Designing a nanobody against a RelE/StbE toxin

The target is an addiction module toxin of the RelE/StbE family, from Pseudomonadota.

Target sequence: MKLVWSRFALSDRDSIFSYIEAENPRAAVHVDEQIANAARRLLDFPDSGRPGRVAGTRELVIPRTSYVAAYLVDGDTVRILRVLHGAQMWPDEVTNDD

Starting nanobody, numbered sequentially along the chain: QVQLVETGGGLVQPGGSLRLSCTASGFTSRYLLMTWYRQAPGKQRELVAVIISDGDTTNYTDSVRGRFTISRDNTKNMVYLQMNSLKPEDTAVYYCNVQNSGSWGQGTQVTVSS

Co-folded model of the target and the binder:
């Protein structure tokens, strides 16, 4: 299994980091590490997320954060599509584009 | 505020290679995302490549995938772009940026022409 981040998911991580860093730089690092670590665990447990709202996708709650990773499994690849705050409005479609 | 200095551009023949460098200096060394953009004459600035602070997590725009390689050195706050198999359509001013800095450097010109 290999882990791939879409450009949108990387932009999501950057926005989350910048938002938290404005108030607490140490917390920003910690939250980003939790997001990355949770995603890496999908390499061992790709089905640990719940079925996503968009058909063919799954959702993983990031432990000890308010964030959720939307992802899909395509062959031997786990692709992280988005990282969203749990209270945010979910898009009607989540693309698997890079 | 962040200061960005791009270097390594030049004139090269199609199929050639260049390595761009960018130094980010400021009061922080915790840039999560470093990015290369490019802007051709009369076109909007477009994303080329991104790299996360882990040094391994990257993504590329489709037109450069497999030809360009982004890398970074966190101890020096530098980001690099190795450009191989250059094509005339890669001709542009290349800019680096760091997350939400609002600042841009002067860029470095890359010209691919016979």
């Amino acid at each position: 299994m290999k882990l791939v981040w879409s450009r949108f998911a990387l932009s999501d991580r950057d926005s989350i980091f910048s938002y938290i860093e404005a108030e607490n730089p140490r917390a920003a690092v910690h939250v980003d590490e939790q997001i990355a670590n949770a995603a890496r665990r999908l390499l061992d447990f790709p089905d640990s997320g719940r079925p996503g709202r968009v058909a063919g996708t799954r959702e993983l709650v990031i432990p000890r954060t308010s964030y959720v990773a939307a992802y899909l499994v395509d062959g031997d690849t786990v692709r992280i599509l988005r990282v969203l705050h749990g209270a945010q409005m979910w898009p009607d479609e989540v693309t698997n584009d890079d | 505020q962040v200061q960005l200095v791009e270097t390594g551009g030049g004139l090269v023949q199609p199929g050639g290679s260049l390595r761009l460098s960018c130094t980010a200096s400021g009061f922080t060394s915790r840039y999560l995302l470093m990015t290369w953009y490019r802007q051709a004459p009369g076109k909007q600035r477009e994303l080329v490549a991104v790299i996360i602070s882990d040094g391994d997590t990257t993504n590329y725009t489709d037109s450069v995938r497999g030809r360009f390689t982004i890398s970074r050195d966190n101890t020096k706050n530098m980001v690099y772009l190795q450009m191989n198999s250059l094509k005339p359509e890669d001709t542009a001013v290349y800019y680096c940026n760091v997350q939400n800095s609002g600042s841009w450097g002067q860029g470095t010109q890359v010209t691919v022409s016979s």

All structures and binding outcomes here are computed, not measured.

Following Ser29→Arg and Arg30→Leu in CDR1, the nanobody is predicted to bind more strongly. Ser29 has no steady contact, whereas Arg29 forms a salt bridge with the target's Glu21. Arg30 only grazes the target, and Leu30 makes no lasting contact. The charge pair is a plausible cause, though neither substitution is tested alone. This becomes the reference, the best design so far, on which the next round builds.

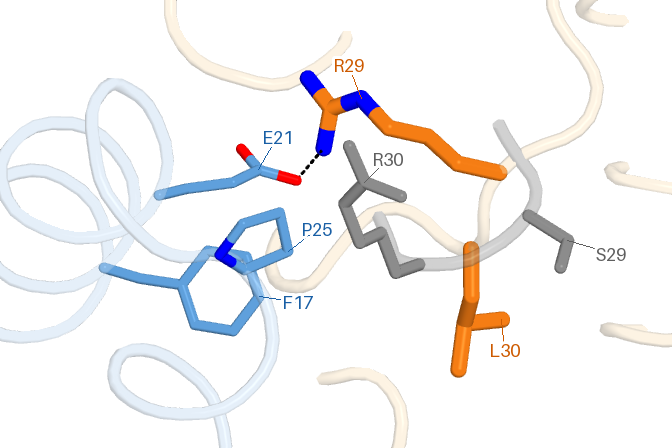
Ser29→Arg and Arg30→Leu near target Phe17, Glu21 and Pro25, with old side chains gray, new ones orange and target residues blue. Throughout, dashed lines are the polar contacts of just the one model drawn; the text goes by what most predictions agree on, which may be fewer bonds.

The Leu32→Tyr variant, also in CDR1, is a better predicted binder than the reference. Leucine rests against the target's Arg13, Phe17 and Asp32. Tyrosine keeps those contacts, reaches Asp14 and hydrogen-bonds to Arg13 and Asp32, so a ring with a polar tip seems to suit this mixed aromatic and charged patch. The binder's Arg29 loses its packing against Glu21 but keeps the salt bridge. Tyr32 joins the reference.

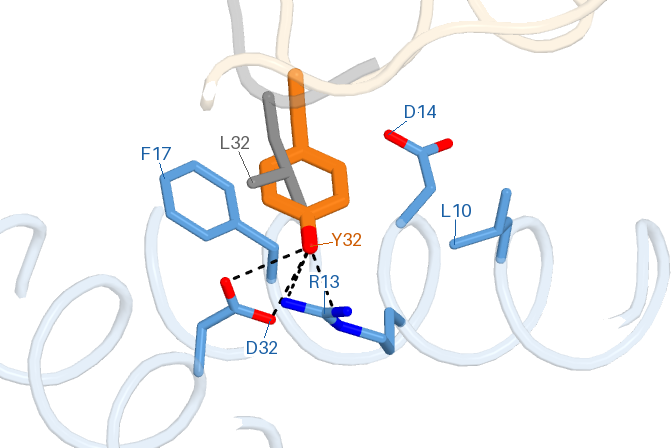
Leu32→Tyr with target Arg13, Asp14, Phe17 and Asp32.

In the Arg29→Trp variant, the modelled hold on the target is far weaker, and no reliable complex emerges. Tryptophan cannot form the salt bridge to target Glu21, which may explain the loss.

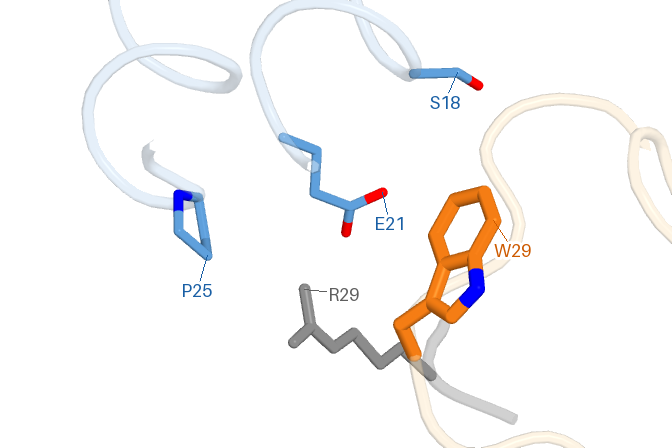
Arg29→Trp overlaid on the reference pose, near target Ser18 and Glu21.

The Ile52→Glu variant, in CDR2, is expected to bind much worse, with no dependable pose. Isoleucine lies against the target's Leu10, probably a poor neighbor for a charged group.

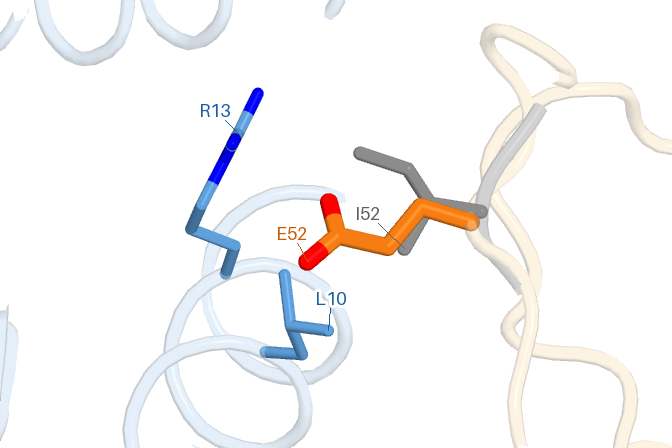
Ile52→Glu overlaid on the reference pose, near target Leu10 and Arg13.

The Leu33→Ser form, in CDR1, grips less tightly in the prediction. Serine keeps leucine's contact with target Asp14 and adds a hydrogen bond to it. In CDR3, Asn100 gains a hydrogen bond to Asp14, while Gln99 gains one to target Glu21 but stops packing against Asp14. The extra bonds apparently do not make up for leucine's nonpolar bulk.

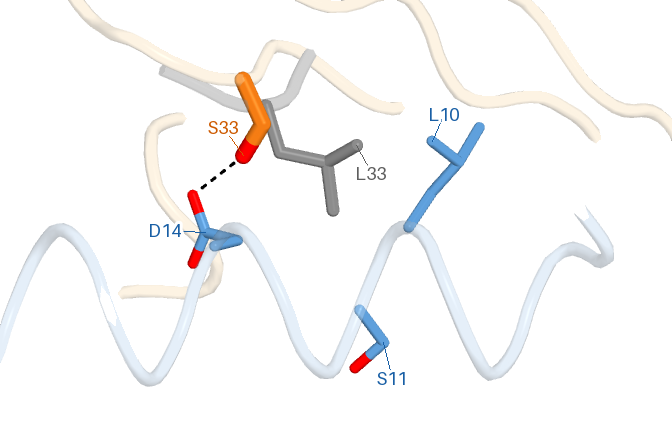
Leu33→Ser with target Leu10, Ser11 and Asp14.

Following Tyr32→Leu and Leu33→Phe, predicted binding is much weaker and the pose is uncertain. The pair gives up tyrosine's hydrogen bonds and puts a ring beside target Asp14, and either could contribute.

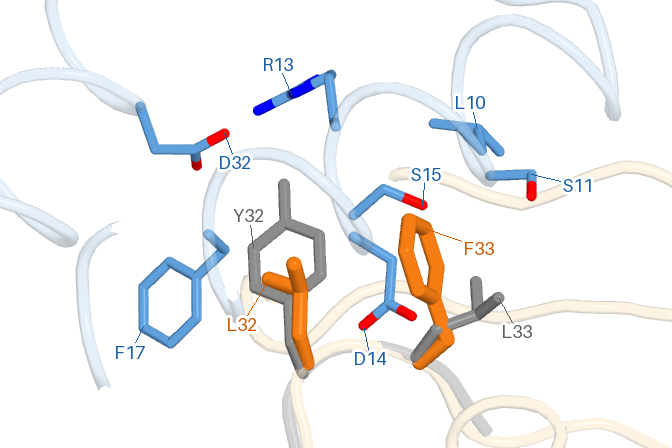
Tyr32→Leu and Leu33→Phe overlaid on the reference pose, near target Arg13, Asp14, Phe17 and Asp32.

With Arg29→Lys and Ile52→Leu, the variant is a far worse predicted binder than the reference, with no trustworthy placement. Lysine keeps the charge facing target Glu21, and leucine stays nonpolar beside target Leu10. Reach or shape may therefore matter, though we cannot tell at which position.

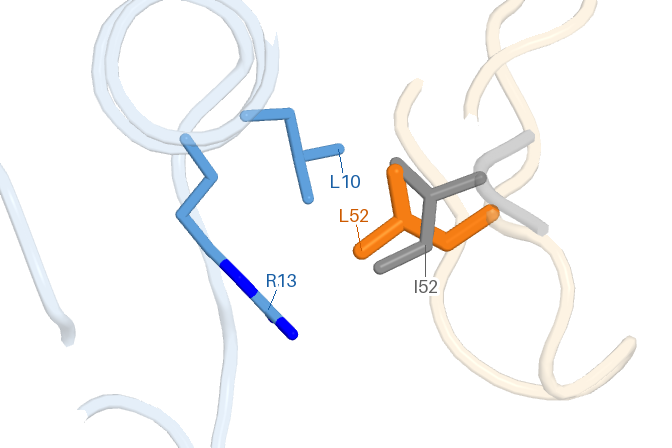
Ile52→Leu with target Leu10 and Arg13.

In the Ile52→Lys variant, the computed hold is much weaker, and the complex is unresolved. Both charges have now fared badly next to the target's Leu10, which suggests that losing isoleucine's compact, nonpolar shape matters more than the sign of the charge.

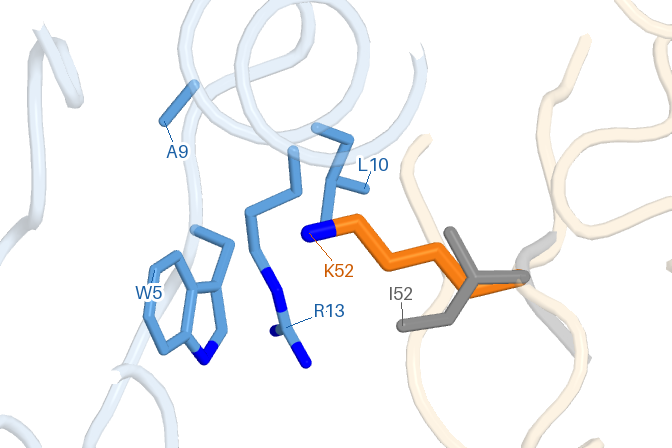
Ile52→Lys overlaid on the reference pose, near target Leu10 and Arg13.

The variant carrying Leu33→Gln and Ile52→Met is expected to bind far worse, and it finds no convincing pose. Branched nonpolar side chains against target Asp14 and Leu10 give way to longer, more flexible ones, whose separate effects are unknown.

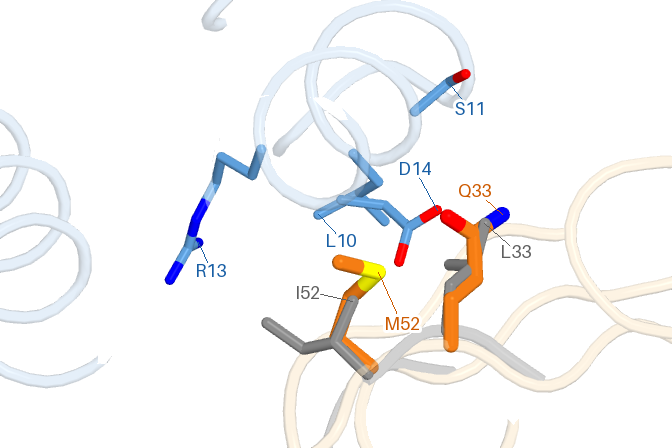
Leu33→Gln and Ile52→Met overlaid on the reference pose, near target Leu10 and Asp14.

The Val50→Ile form, in CDR2, is predicted to grip more tightly. Valine only brushes the target's Leu10, while isoleucine settles against both Leu10 and Arg7. The extra carbon probably fills a small gap while preserving valine's branching. Ile50 is carried into the reference.

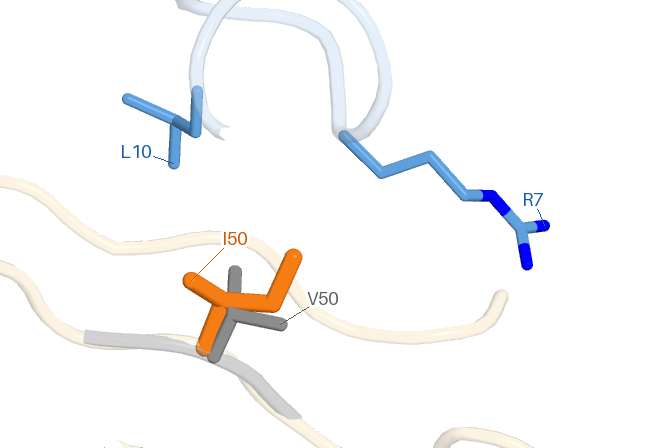
Val50→Ile with target Arg7 and Leu10.

Following Asn59→Tyr in CDR2, modelled binding is weaker. Both side chains lie against the target's Arg7, but only asparagine hydrogen-bonds to the backbone of Trp5, on a target strand. Losing that bond is the likely cost.

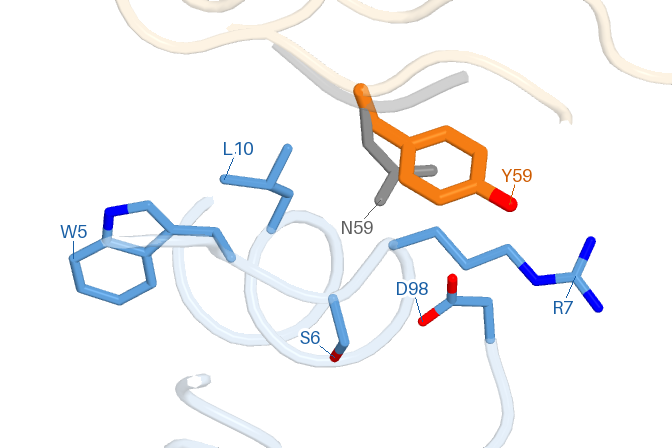
Asn59→Tyr with target Trp5, Ser6 and Arg7.

The variant with Leu33→Trp and Asn59→Leu is a much poorer predicted binder than the reference, and its position on the target is unclear. The binder's Leu33, which now touches target Leu10 as well as Asp14, becomes a bulky double ring. Leucine at 59, meanwhile, has no side-chain group to bond with the target's Trp5 backbone. Either could be responsible.

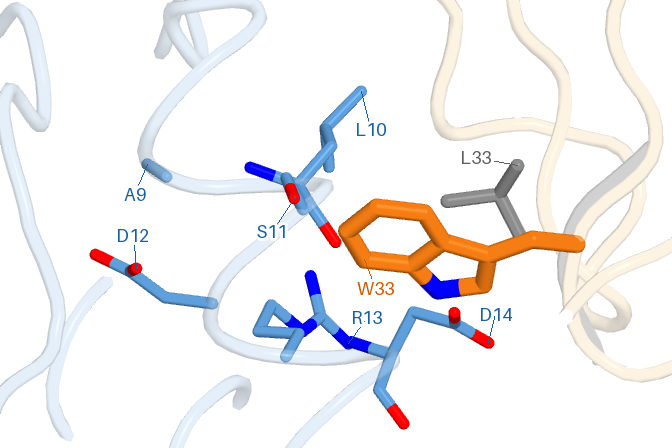
Leu33→Trp overlaid on the reference pose, near target Leu10, Ser11 and Asp14.

In the Leu33→Tyr variant, the predicted hold is far weaker, with no credible pose. This tests a ring at 33 on its own, and suggests that the space by target Leu10 and Asp14 is too tight for one. That would also fit the phenylalanine and tryptophan variants.

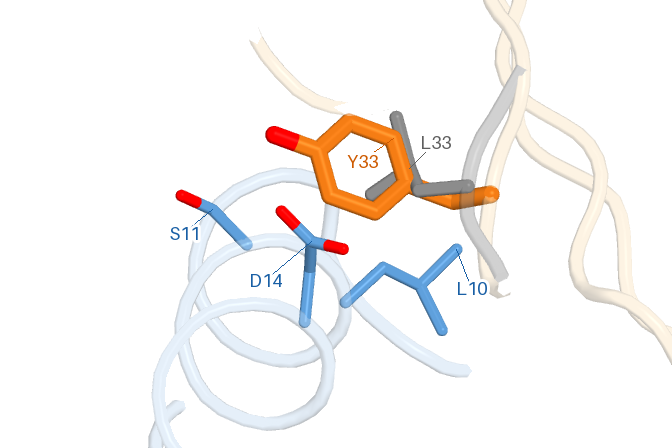
Leu33→Tyr overlaid on the reference pose, near target Leu10, Ser11 and Asp14.

The Thr58→Gln variant, in CDR2, is expected to bind worse. Threonine lightly touches target Trp5 and Leu10, and glutamine skims only Leu10. The binder's neighboring Asn59 also loses its packing against target Arg7, so the effect may be indirect, through a shift in this stretch of the binder.

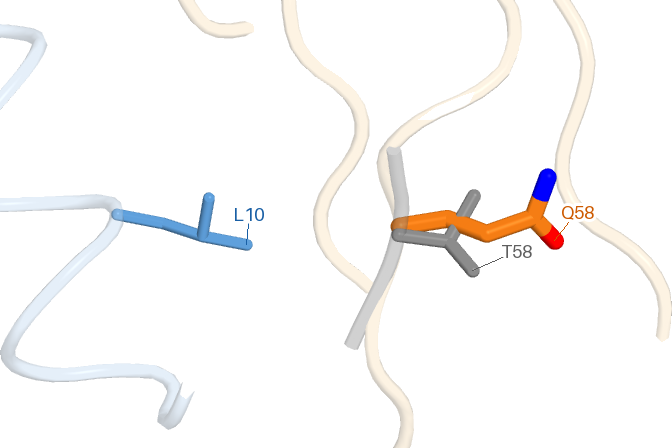
Thr58→Gln with target Leu10.

The form with Tyr32→Phe and Thr57→Ile grips much less tightly in the prediction and has no well-defined pose. Phenylalanine lacks the hydroxyl for bonding to target Arg13 and Asp32, while isoleucine enlarges a CDR2 residue already resting on target Trp5 and Leu10. The round does not separate the two.

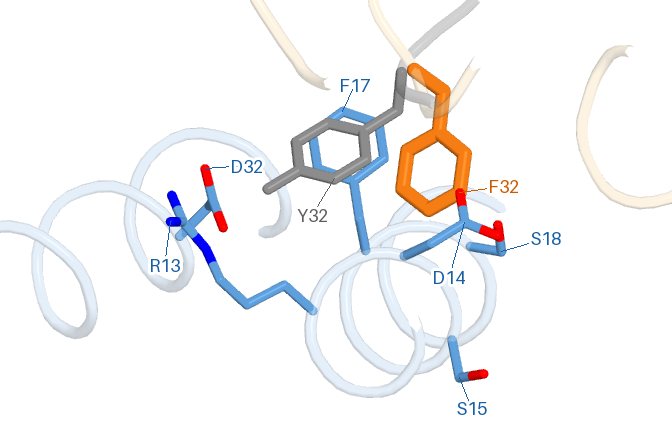
Tyr32→Phe overlaid on the reference pose, near target Arg13, Phe17 and Asp32.

Following Tyr32→His, predicted binding is far weaker. Histidine still touches the target's Phe17 and hydrogen-bonds to its Asp32, but loses the bond to Arg13 and the packing against Arg13, Asp14 and Asp32. The smaller ring seems unable to span the patch.

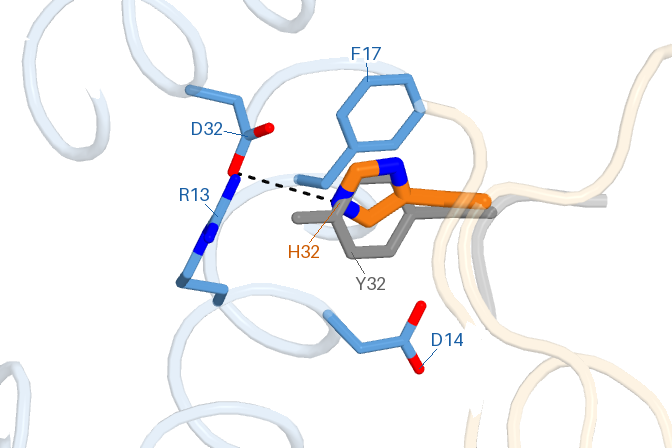
Tyr32→His with target Arg13, Asp14, Phe17 and Asp32.

The variant combining Tyr32→Phe and Leu33→Val is a far worse predicted binder than the reference. Phenylalanine keeps all of tyrosine's packing but none of its hydrogen bonds, and valine keeps target Asp14 but no longer reaches Leu10. Both losses may count, and a new contact between the binder's Asn59 and target Ser6 does not offset them.

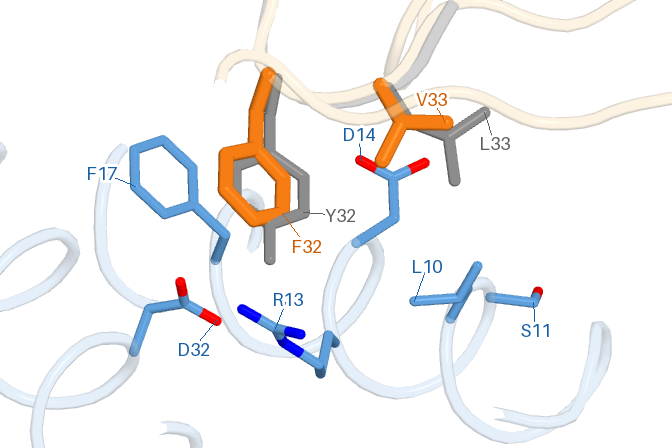
Tyr32→Phe and Leu33→Val with target Leu10, Arg13, Asp14, Phe17 and Asp32.

With Tyr32→Arg and Thr58→Asn, the modelled hold is much weaker, and no reliable arrangement emerges. Arginine could pair with the target's Asp32, but it removes the ring and brings positive charge near Arg13. The substitution at the lightly contacting position 58 may also play a part.

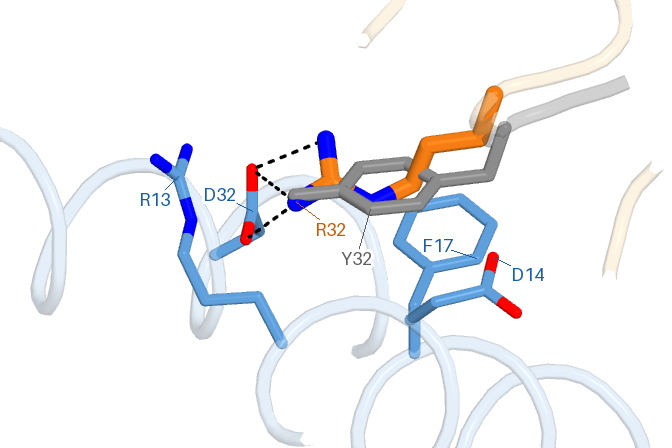
Tyr32→Arg with target Arg13, Asp14, Phe17 and Asp32.

The Ile52→Phe variant is expected to bind far worse, with an uncertain pose. In the current reference, Ile52 only grazes target Leu10 and Arg13, so direct contacts do not explain so large a drop. Since every variant replacing it fares badly, isoleucine may help hold the binder's own surface in shape.

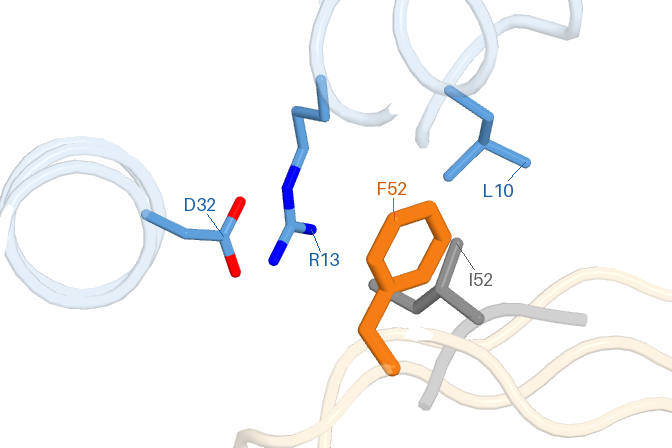
Ile52→Phe with target Leu10, Arg13 and Asp32.

The best design overall carries Ser29→Arg, Arg30→Leu, Leu32→Tyr and Val50→Ile. It is predicted to bind far better than the starting nanobody, with a confidently modelled interface.

Final sequence: QVQLVETGGGLVQPGGSLRLSCTASGFTRLYYLMTWYRQAPGKQRELVAIIISDGDTTNYTDSVRGRFTISRDNTKNMVYLQMNSLKPEDTAVYYCNVQNSGSWGQGTQVTVSS

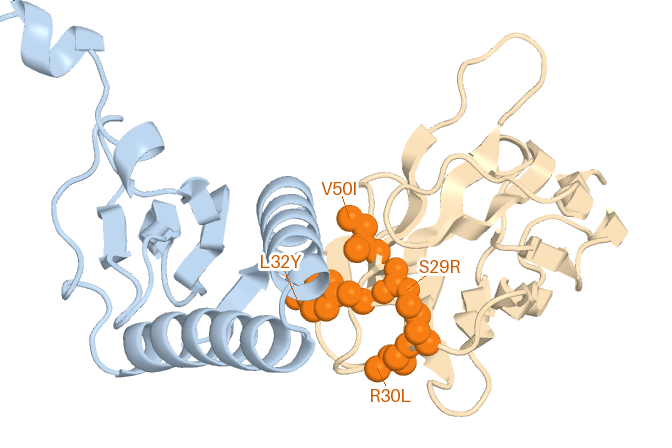
The final complex, with the target pale blue, the binder pale orange and side chains that differ from the start as orange spheres.

The predictions favor a binder that covers the target's helical face from Arg7 to Glu21, along with nearby Trp5 and Asp32. In CDR1, they favor tyrosine at 32, with its ring against target Phe17 and hydrogen bonds to Arg13 and Asp32. Arginine at 29 pairs with target Glu21, and leucine at 33 supplies medium nonpolar bulk against Leu10 and Asp14.

In CDR2, they favor isoleucine at 50 against target Arg7 and Leu10, isoleucine at 52, and asparagine at 59 for its bond to the Trp5 backbone. The binder's Thr57 rests on target Trp5 and Leu10, framework Leu47 meets Arg7, and Gln99 in CDR3 touches Asp14 and hydrogen-bonds to Ser18, though none of these three is tested alone.

The predictions argue against rings at 33 or 52, charge at 52, tryptophan at 29, shrinking Leu33, lengthening Thr58 and giving up the hydrogen bonds of Tyr32 or Asn59. They favor side chains that fit closely, with polar groups placed where the target offers a partner.